# Shaping a nanobody against a KfrA DNA-binding domain

A tryptophan at the start of a helix marks this largely helical site on a KfrA N-terminal DNA-binding domain-containing protein from Brevundimonas sp. GW460-12-10-14-LB2. All structures and outcomes here are computed, not measured in an assay.

Target: MTCVERDFVDQEARHFPTDRTLGEAVRQLIRRRWASNAAKHLEREWDLDPKTAKNVVQAGNVSERTLTKAIRAEGWGFLAALGEELTGHTYDQHLENRIEETRRVEERLARRRDRVRDLEARASELVRMGHGVGSGLDR

Starting nanobody: QVQLVESGGGLVQAEGSLRLSCLVSGDVSMDQAMGWYRQAPGKQREFVARIKANGNTDYADSVRGRFTISKDNSKKTLYLQMGSLQPEDTAVYYCRLGFYPEYWGQGTQVTVSS

Predicted structure:
């Protein structure tokens, strides 16, 4: 048991995204999408010049501008696939998590609304009993 | 499961018009690139028209000015309006959706007679 297991630290350092890491994810998706002539597809479909398209396909060199063009051309399906490649989670799983989180927030808000309504009812009761002398000064 | 079903093909005389429809069903987003391709007998499938996720359209040179691609997200339908049809437009027309995975329809025959 040797240097291979110490590469864990090196692998953990690679958790930080780099252009090459993101670029390799994009490169894998391109290879899955187009069996051949990928660079020519990128030129036409992503509006890339020939050199840029070639660099993406061969080296995984993906600039911010290139990524922006890809997302604008392909849409959510590409973005979801890229996210899955980088995170290990599907886009559907992300949506389900977001829906559940929203539901939890809505439940919290409903309980807070009930509490506010309760406090308003108590305040109104105190006013009827003559405790709320300053309640009419609303500013 | 995702299905793409083309319709609207048929026999038409030269200079005529047709509108193709592609109905998308299943759990898939319409916010992706979509397009039309065609394949004539003995030829490779070729690009016809694309509508990108940002709404930009692109056409093969042979159909530019004659064909118009559009979609209606609420009806989950992609359209190809084909005008000034010529015999060389005779082919099976296929609808495509997505990047990965990509989905294809089974095709609809368009035949243009002179």
């Amino acid at each position: 048991m040797t240097c291979v297991e110490r590469d864990f630290v090196d692998q953990e350092a690679r958790h930080f995204p780099t252009d090459r890491t993101l670029g390799e994810a994009v490169r894998q998706l391109i290879r899955r999408r187009w069996a051949s002539n990928a660079a020519k597809h990128l030129e036409r479909e992503w509006d890339l010049d020939p050199k840029t398209a070639k660099n993406v396909v061969q080296a995984g060199n993906v600039s911010e501008r290139t990524l922006t063009k890809a997302i604008r051309a392909e849409g959510w399906g590409f973005l979801a696939a890229l996210g899955e490649e980088l995170t290990g989670h599907t886009y559907d799983q992300h949506l389900e998590n977001r829906i559940e989180e929203t539901r939890r927030v809505e439940e919290r808000l409903a309980r807070r609304r009930d509490r506010v309504r309760d406090l308003e009812a108590r305040a109104s009761e105190l006013v009827r009993m003559g405790h709320g002398v300053g309640s009419g000064l609303d500013r | 499961q995702v299905q793409l079903v083309e319709s609207g093909g048929g026999l038409v005389q030269a200079e005529g018009s047709l509108r193709l429809s592609c109905l998308v069903s299943g759990d898939v987003s319409m916010d992706q690139a979509m397009g039309w391709y065609r394949q004539a007998p003995g030829k490779q499938r070729e690009f016809v028209a694309r509508i990108k996720a940002n709404g930009n359209t692109d056409y093969a040179d042979s159909v530019r000015g004659r064909f118009t691609i559009s979609k209606d997200n609420s009806k989950k339908t992609l359209y190809l309006q084909m005008g000034s049809l010529q015999p060389e437009d005779t082919a099976v027309y296929y609808c495509r959706l997505g990047f990965y995975p990509e989905y294809w329809g089974q095709g609809t025959q368009v035949t243009v007679s002179s």

Each step alters the template, the best nanobody so far. Numbering is sequential along each chain, not an antibody scheme.

## Step 1: D58I

Q: Does D58I in CDR2 strengthen, weaken or preserve predicted binding?

A: It weakens it. The binder's Asp58 forms a salt bridge with target Arg44, whereas isoleucine only rests against it. Binder Tyr59 also loses its backbone hydrogen bond to Arg44. The charge pairing probably matters.

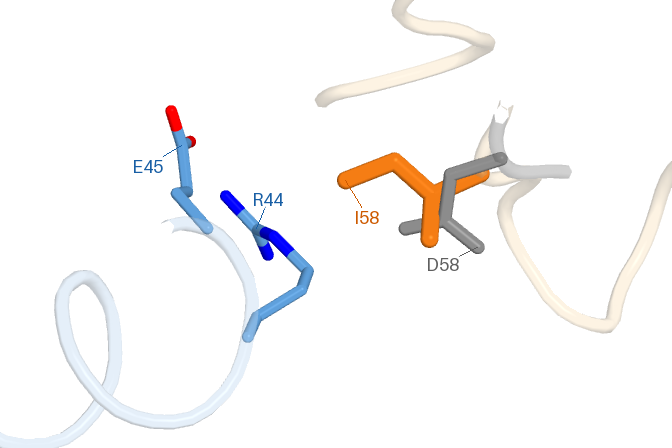
D58I near target Arg44 and Glu45, with the old side chain gray, the new one orange and target residues blue. The close-ups each come from a single predicted structure, whose polar contacts are dashed; some don't hold up in repeat predictions, and the text doesn't count them.

## Step 2: D31N and D58Y

Q: Should D31N (CDR1) with D58Y (CDR2) be considered a gain-of-binding variant?

A: No, it loses predicted binding. Asn31 keeps the backbone hydrogen bond and packing with target Trp76. Tyr58 touches target Arg44 and hydrogen-bonds to Glu45, but the salt bridge and binder Tyr59's bond vanish again, making position 58 the likelier cause.

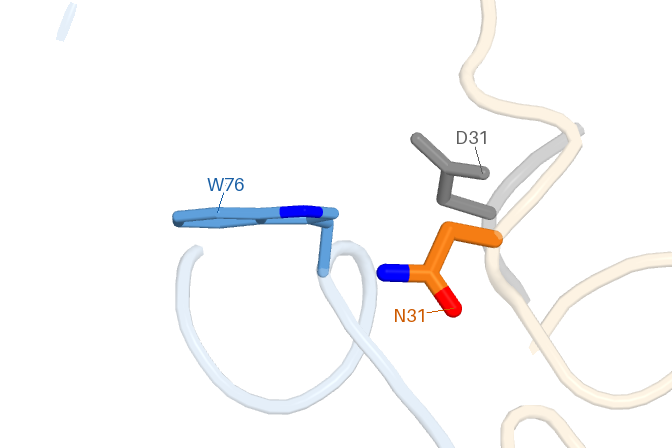
D31N beside target Trp76.

## Step 3: Q32Y

Q: True or false: Q32Y in CDR1 is predicted to bind less tightly than the template.

A: True, far less tightly. Gln32 lies against target Gly77, and with tyrosine no reliable complex emerges. A glycine lets the binder approach closely, perhaps leaving no room for a ring.

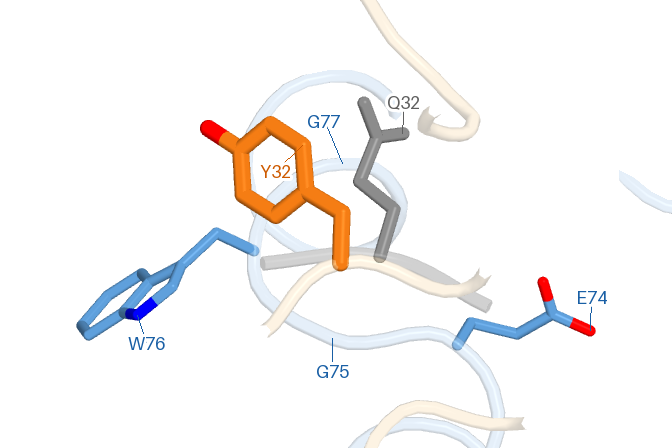
Q32Y beside target Glu74, Gly75, Trp76 and Gly77.

## Step 4: E102Q

Q: Is E102Q in CDR3 harmful or helpful?

A: Neither, by prediction. Glu102's salt bridge to target Arg33 becomes a hydrogen bond plus packing, which seems to serve about as well. The template stays unchanged.

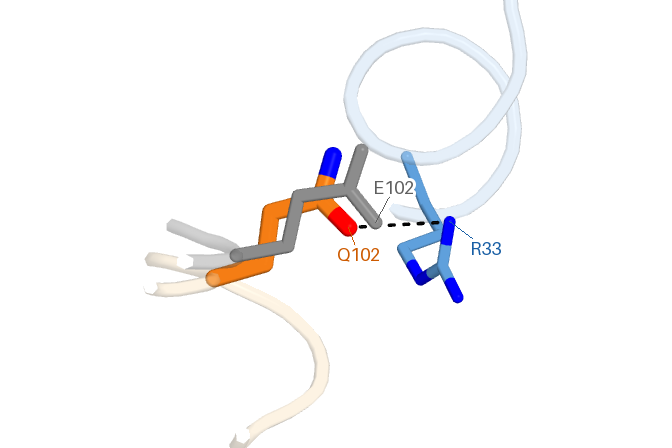
E102Q beside target Arg33.

## Step 5: G98F and Y100A

Q: What is the best estimate for G98F with Y100A, both in CDR3: stronger, weaker or unchanged binding?

A: Much weaker, by this estimate. Gly98 only grazes target Arg33, while Tyr100 leans on Arg32. The variant cannot be placed with confidence. Added bulk at 98 or lost packing at 100 could be responsible.

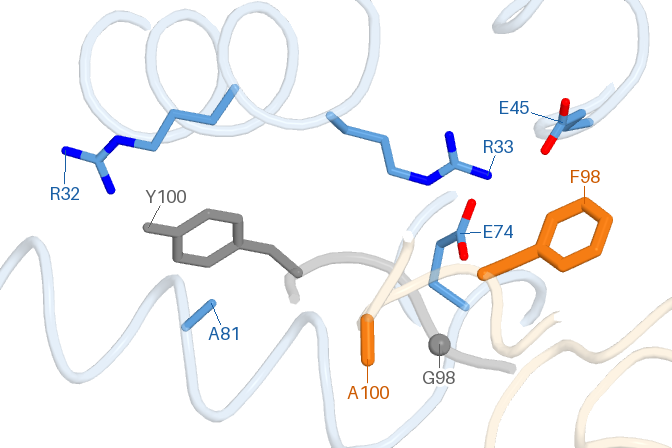
G98F and Y100A overlaid on the template's pose, near target Arg32, Arg33 and Glu74.

## Step 6: A53S and Y100F

Q: Does A53S (CDR2) with Y100F (CDR3) count as a gain in binding?

A: No, predicted binding falls sharply. Ala53 touches target Glu74 and bonds backbone to backbone with Ala73. One hydroxyl is added there and another removed from the ring that meets target Arg32. No dependable pose remains, and the contacts do not explain why.

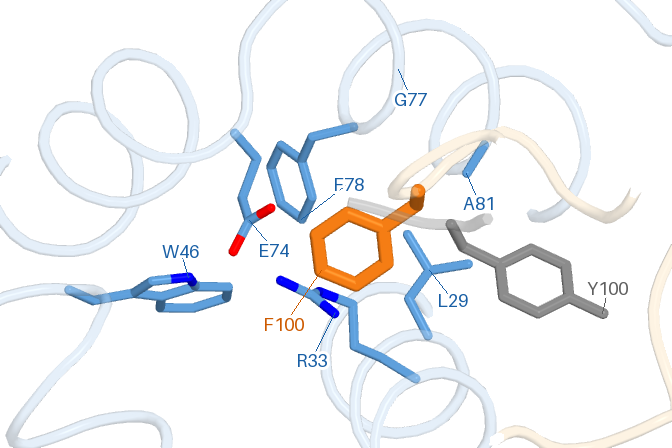
Y100F near target Leu29, Arg33, Phe78 and Ala81.

## Step 7: D27K and A33Y

Q: True or false: D27K with A33Y, both in CDR1, binds less tightly than the template.

A: True, and by a wide predicted margin. Lys27 might relieve the repulsion between binder Asp27 and target Asp92, but the variant finds no convincing pose. Ala33 bonds backbone to backbone with target Glu74, so tyrosine may crowd that spot, though the pair hides which substitution matters.

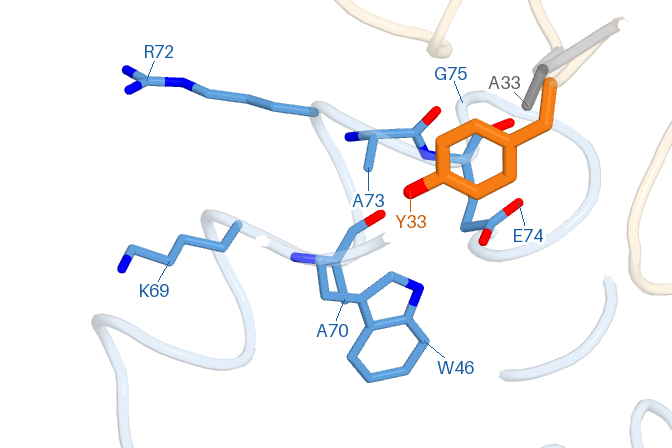
A33Y overlaid on the template's pose, near target Trp46, Ala73 and Glu74.

## Step 8: D31R and A53I

Q: Is D31R (CDR1) with A53I (CDR2) harmful or helpful?

A: Very harmful, the prediction suggests. Both enlarge residues whose backbones bond to the target, Asp31 to Trp76 and Ala53 to Ala73. The binding arrangement becomes uncertain, possibly through crowding at either position.

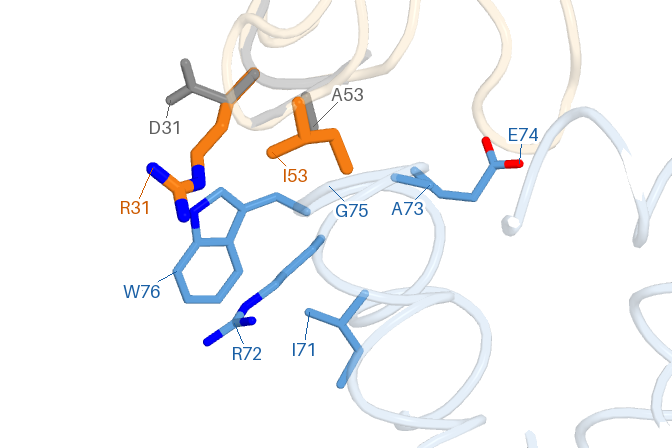
D31R and A53I overlaid on the template's pose, along target Ile71 to Trp76.

## Step 9: D31N and Q32N

Q: Does D31N with Q32N, both in CDR1, strengthen, weaken or preserve binding?

A: It strengthens it, by this estimate. Asn31 retains both contacts with target Trp76. Where Gln32 merely touched target Gly77, the shorter Asn32 hydrogen-bonds to its backbone. That bond may explain the gain, although neither substitution is tested alone. Both enter the template.

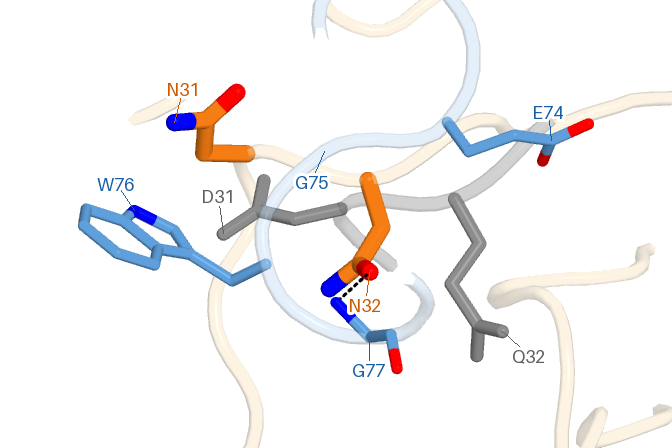
D31N and Q32N beside target Glu74, Gly75, Trp76 and Gly77.

## Step 10: Y100V

Q: Should Y100V in CDR3 be considered a gain-of-binding variant?

A: Yes, it gains predicted binding. Tyr100 packs against target Arg32, while valine meets both Arg32 and Arg33. A compact, branched side chain may fit better against the arginines' hydrocarbon stems. Val100 joins the template.

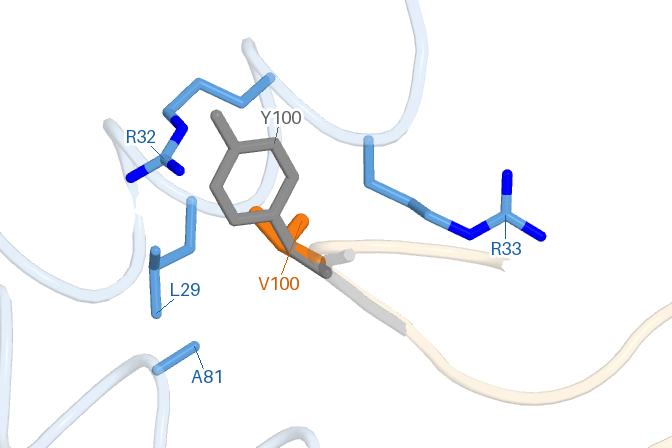
Y100V near target Leu29, Arg32, Arg33 and Ala81.

## Step 11: N32E and V100D

Q: True or false: N32E (CDR1) with V100D (CDR3) binds less tightly than the template.

A: True, far less tightly in the prediction. Glu32 keeps the bond to target Gly77, and Asp100 trades arginine packing for a salt bridge with target Arg32 and contact with Ala81. However, binder Ser29 and Asn31 lose their hold on target Trp76, which may outweigh the new charge pair.

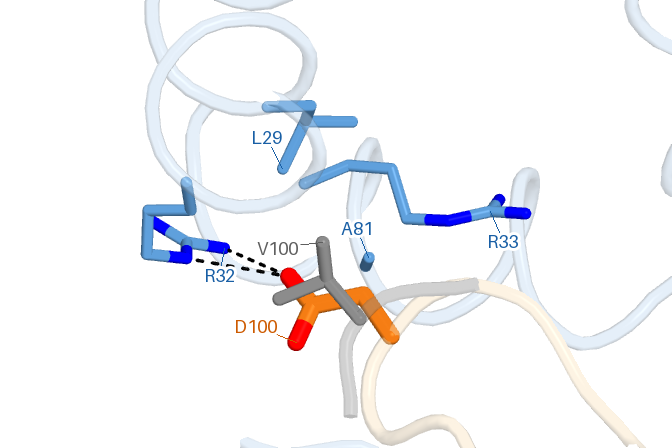
V100D near target Leu29, Arg32, Arg33 and Ala81.

## Step 12: R50G

Q: Is R50G in CDR2 harmful or helpful?

A: Harmful, as modelled. Arg50 packs against target Glu45 and forms a salt bridge with it, despite lying near the like-charged Arg44. Glycine makes no lasting contact, and binder Tyr59 loses its bond to Arg44. The attraction seems worth the repulsion.

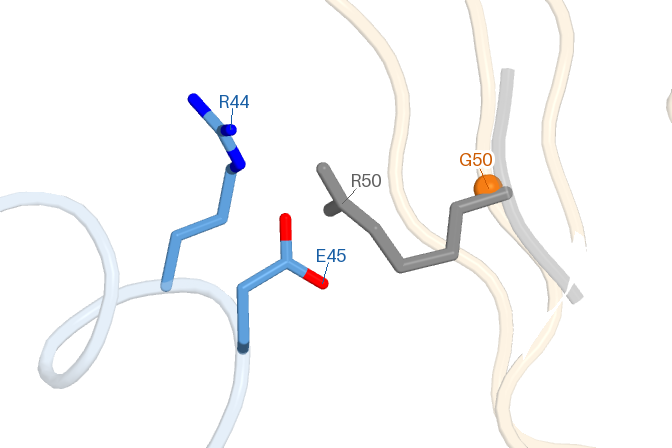
R50G near target Arg44 and Glu45.

## Step 13: K52L and D58E

Q: Does K52L with D58E, both in CDR2, strengthen, weaken or preserve predicted binding?

A: It weakens it. Leu52 still touches target Glu45 and Ala73 but cannot make lysine's hydrogen bonds to the backbone of Arg44 and Glu45. Glu58 keeps aspartate's charge yet loses the Arg44 salt bridge, and binder Tyr59's bond goes too. Either substitution could contribute.

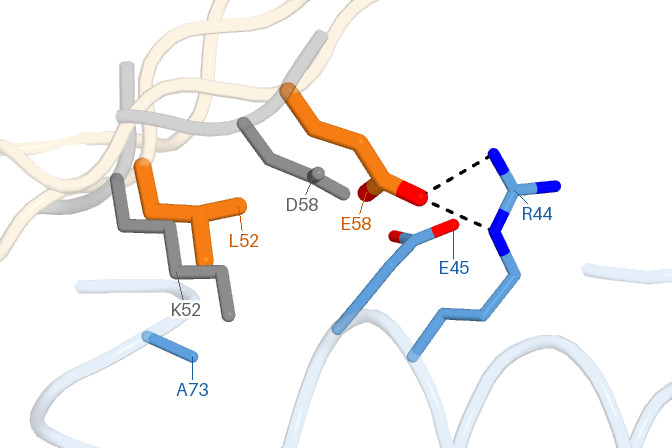
K52L and D58E near target Arg44, Glu45 and Ala73.

## Step 14: A53K

Q: Is A53K in CDR2 a gain-of-binding variant?

A: No, the predicted loss is large. Lysine might seem a good partner for target Glu74, but no trustworthy complex forms. With serine and isoleucine also appearing in much weaker variants, this closely held position may tolerate little beyond alanine.

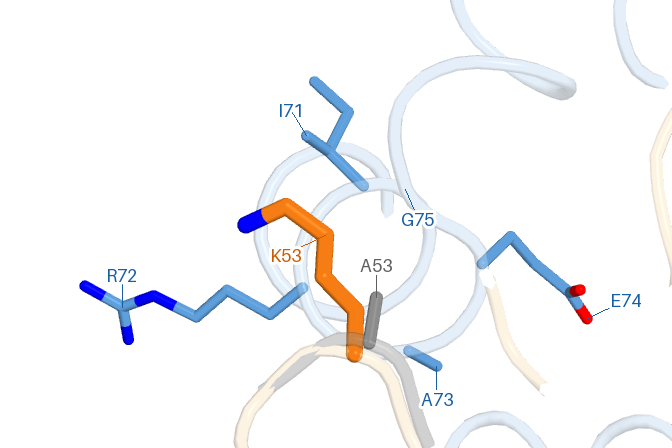
A53K overlaid on the template's pose, near target Arg72, Ala73 and Glu74.

## Step 15: F99M

Q: True or false: F99M in CDR3 is predicted to bind less tightly than the template.

A: True. Phe99 nestles among target Leu29, Arg33, Trp34, Trp46, Glu74 and Phe78. Methionine keeps these neighbors and adds Ile30, so lost partners at this position cannot explain the drop. A rigid ring probably suits this aromatic pocket better than a flexible chain.

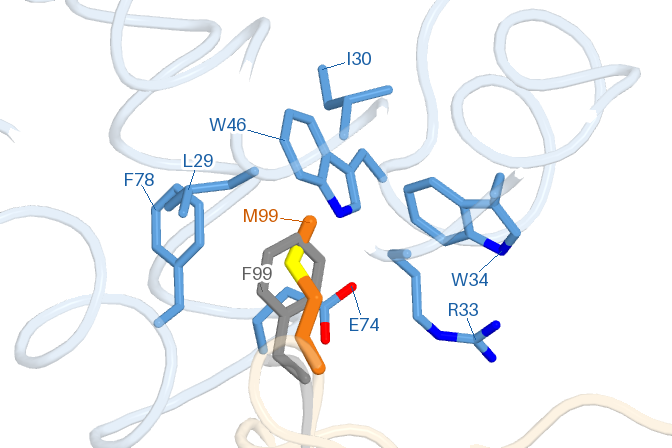
F99M among target Leu29, Ile30, Arg33, Trp34, Trp46, Glu74 and Phe78.

## Step 16: S29E and N31S

Q: Is S29E with N31S, both in CDR1, harmful or helpful?

A: Harmful, by prediction. Ser29 and Asn31 both rest on target Trp76. Glu29 makes no stable contact, and Ser31 only brushes it, without the backbone hydrogen bond. As in step 11, releasing this tryptophan appears costly.

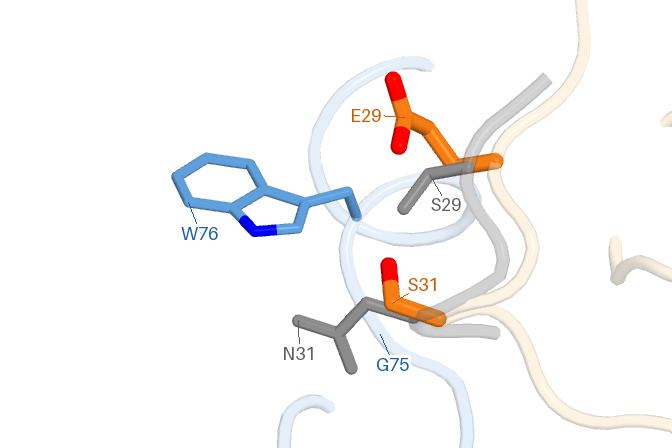
S29E and N31S near target Gly75 and Trp76.

## What this target wants

The best design carries D31N, Q32N and Y100V. It has a confidently modelled interface and is predicted to bind far better than the starting nanobody.

Final nanobody: QVQLVESGGGLVQAEGSLRLSCLVSGDVSMNNAMGWYRQAPGKQREFVARIKANGNTDYADSVRGRFTISKDNSKKTLYLQMGSLQPEDTAVYYCRLGFVPEYWGQGTQVTVSS

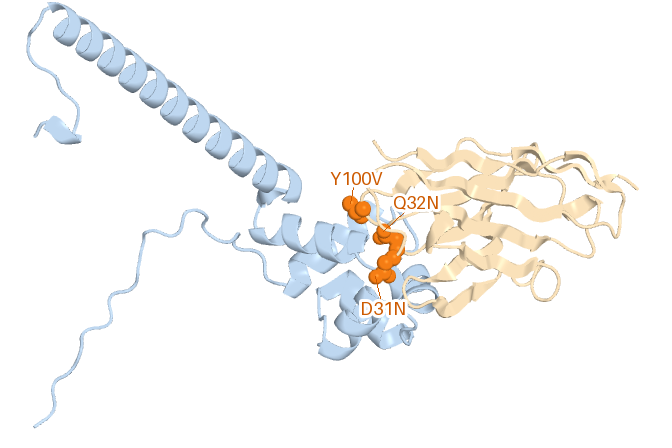
The final complex, with the target pale blue, the binder pale orange and side chains that differ from the start as orange spheres.

The predictions favor a binder whose CDR1 and CDR2 follow the target's backbone from Arg72 to Gly77. Ser29 and Asn31 cover target Trp76, Asn32 bonds to Gly77, and small alanines at 33 and 53 sit against Glu74.

They also favor specific polar partners for target Arg44 and Glu45: Asp58, Arg50 and Lys52 on the binder. In CDR3, they prefer aromatic Phe99 in the pocket and compact, nonpolar Val100 against target Arg32 and Arg33, while position 102 accepts glutamate or glutamine.

They argue against a tyrosine at 32, a long side chain at 53 and, less certainly, bulk at 33 or 98. Above all, avoid trading Trp76 contact or the existing CDR2 salt bridges for new contacts elsewhere.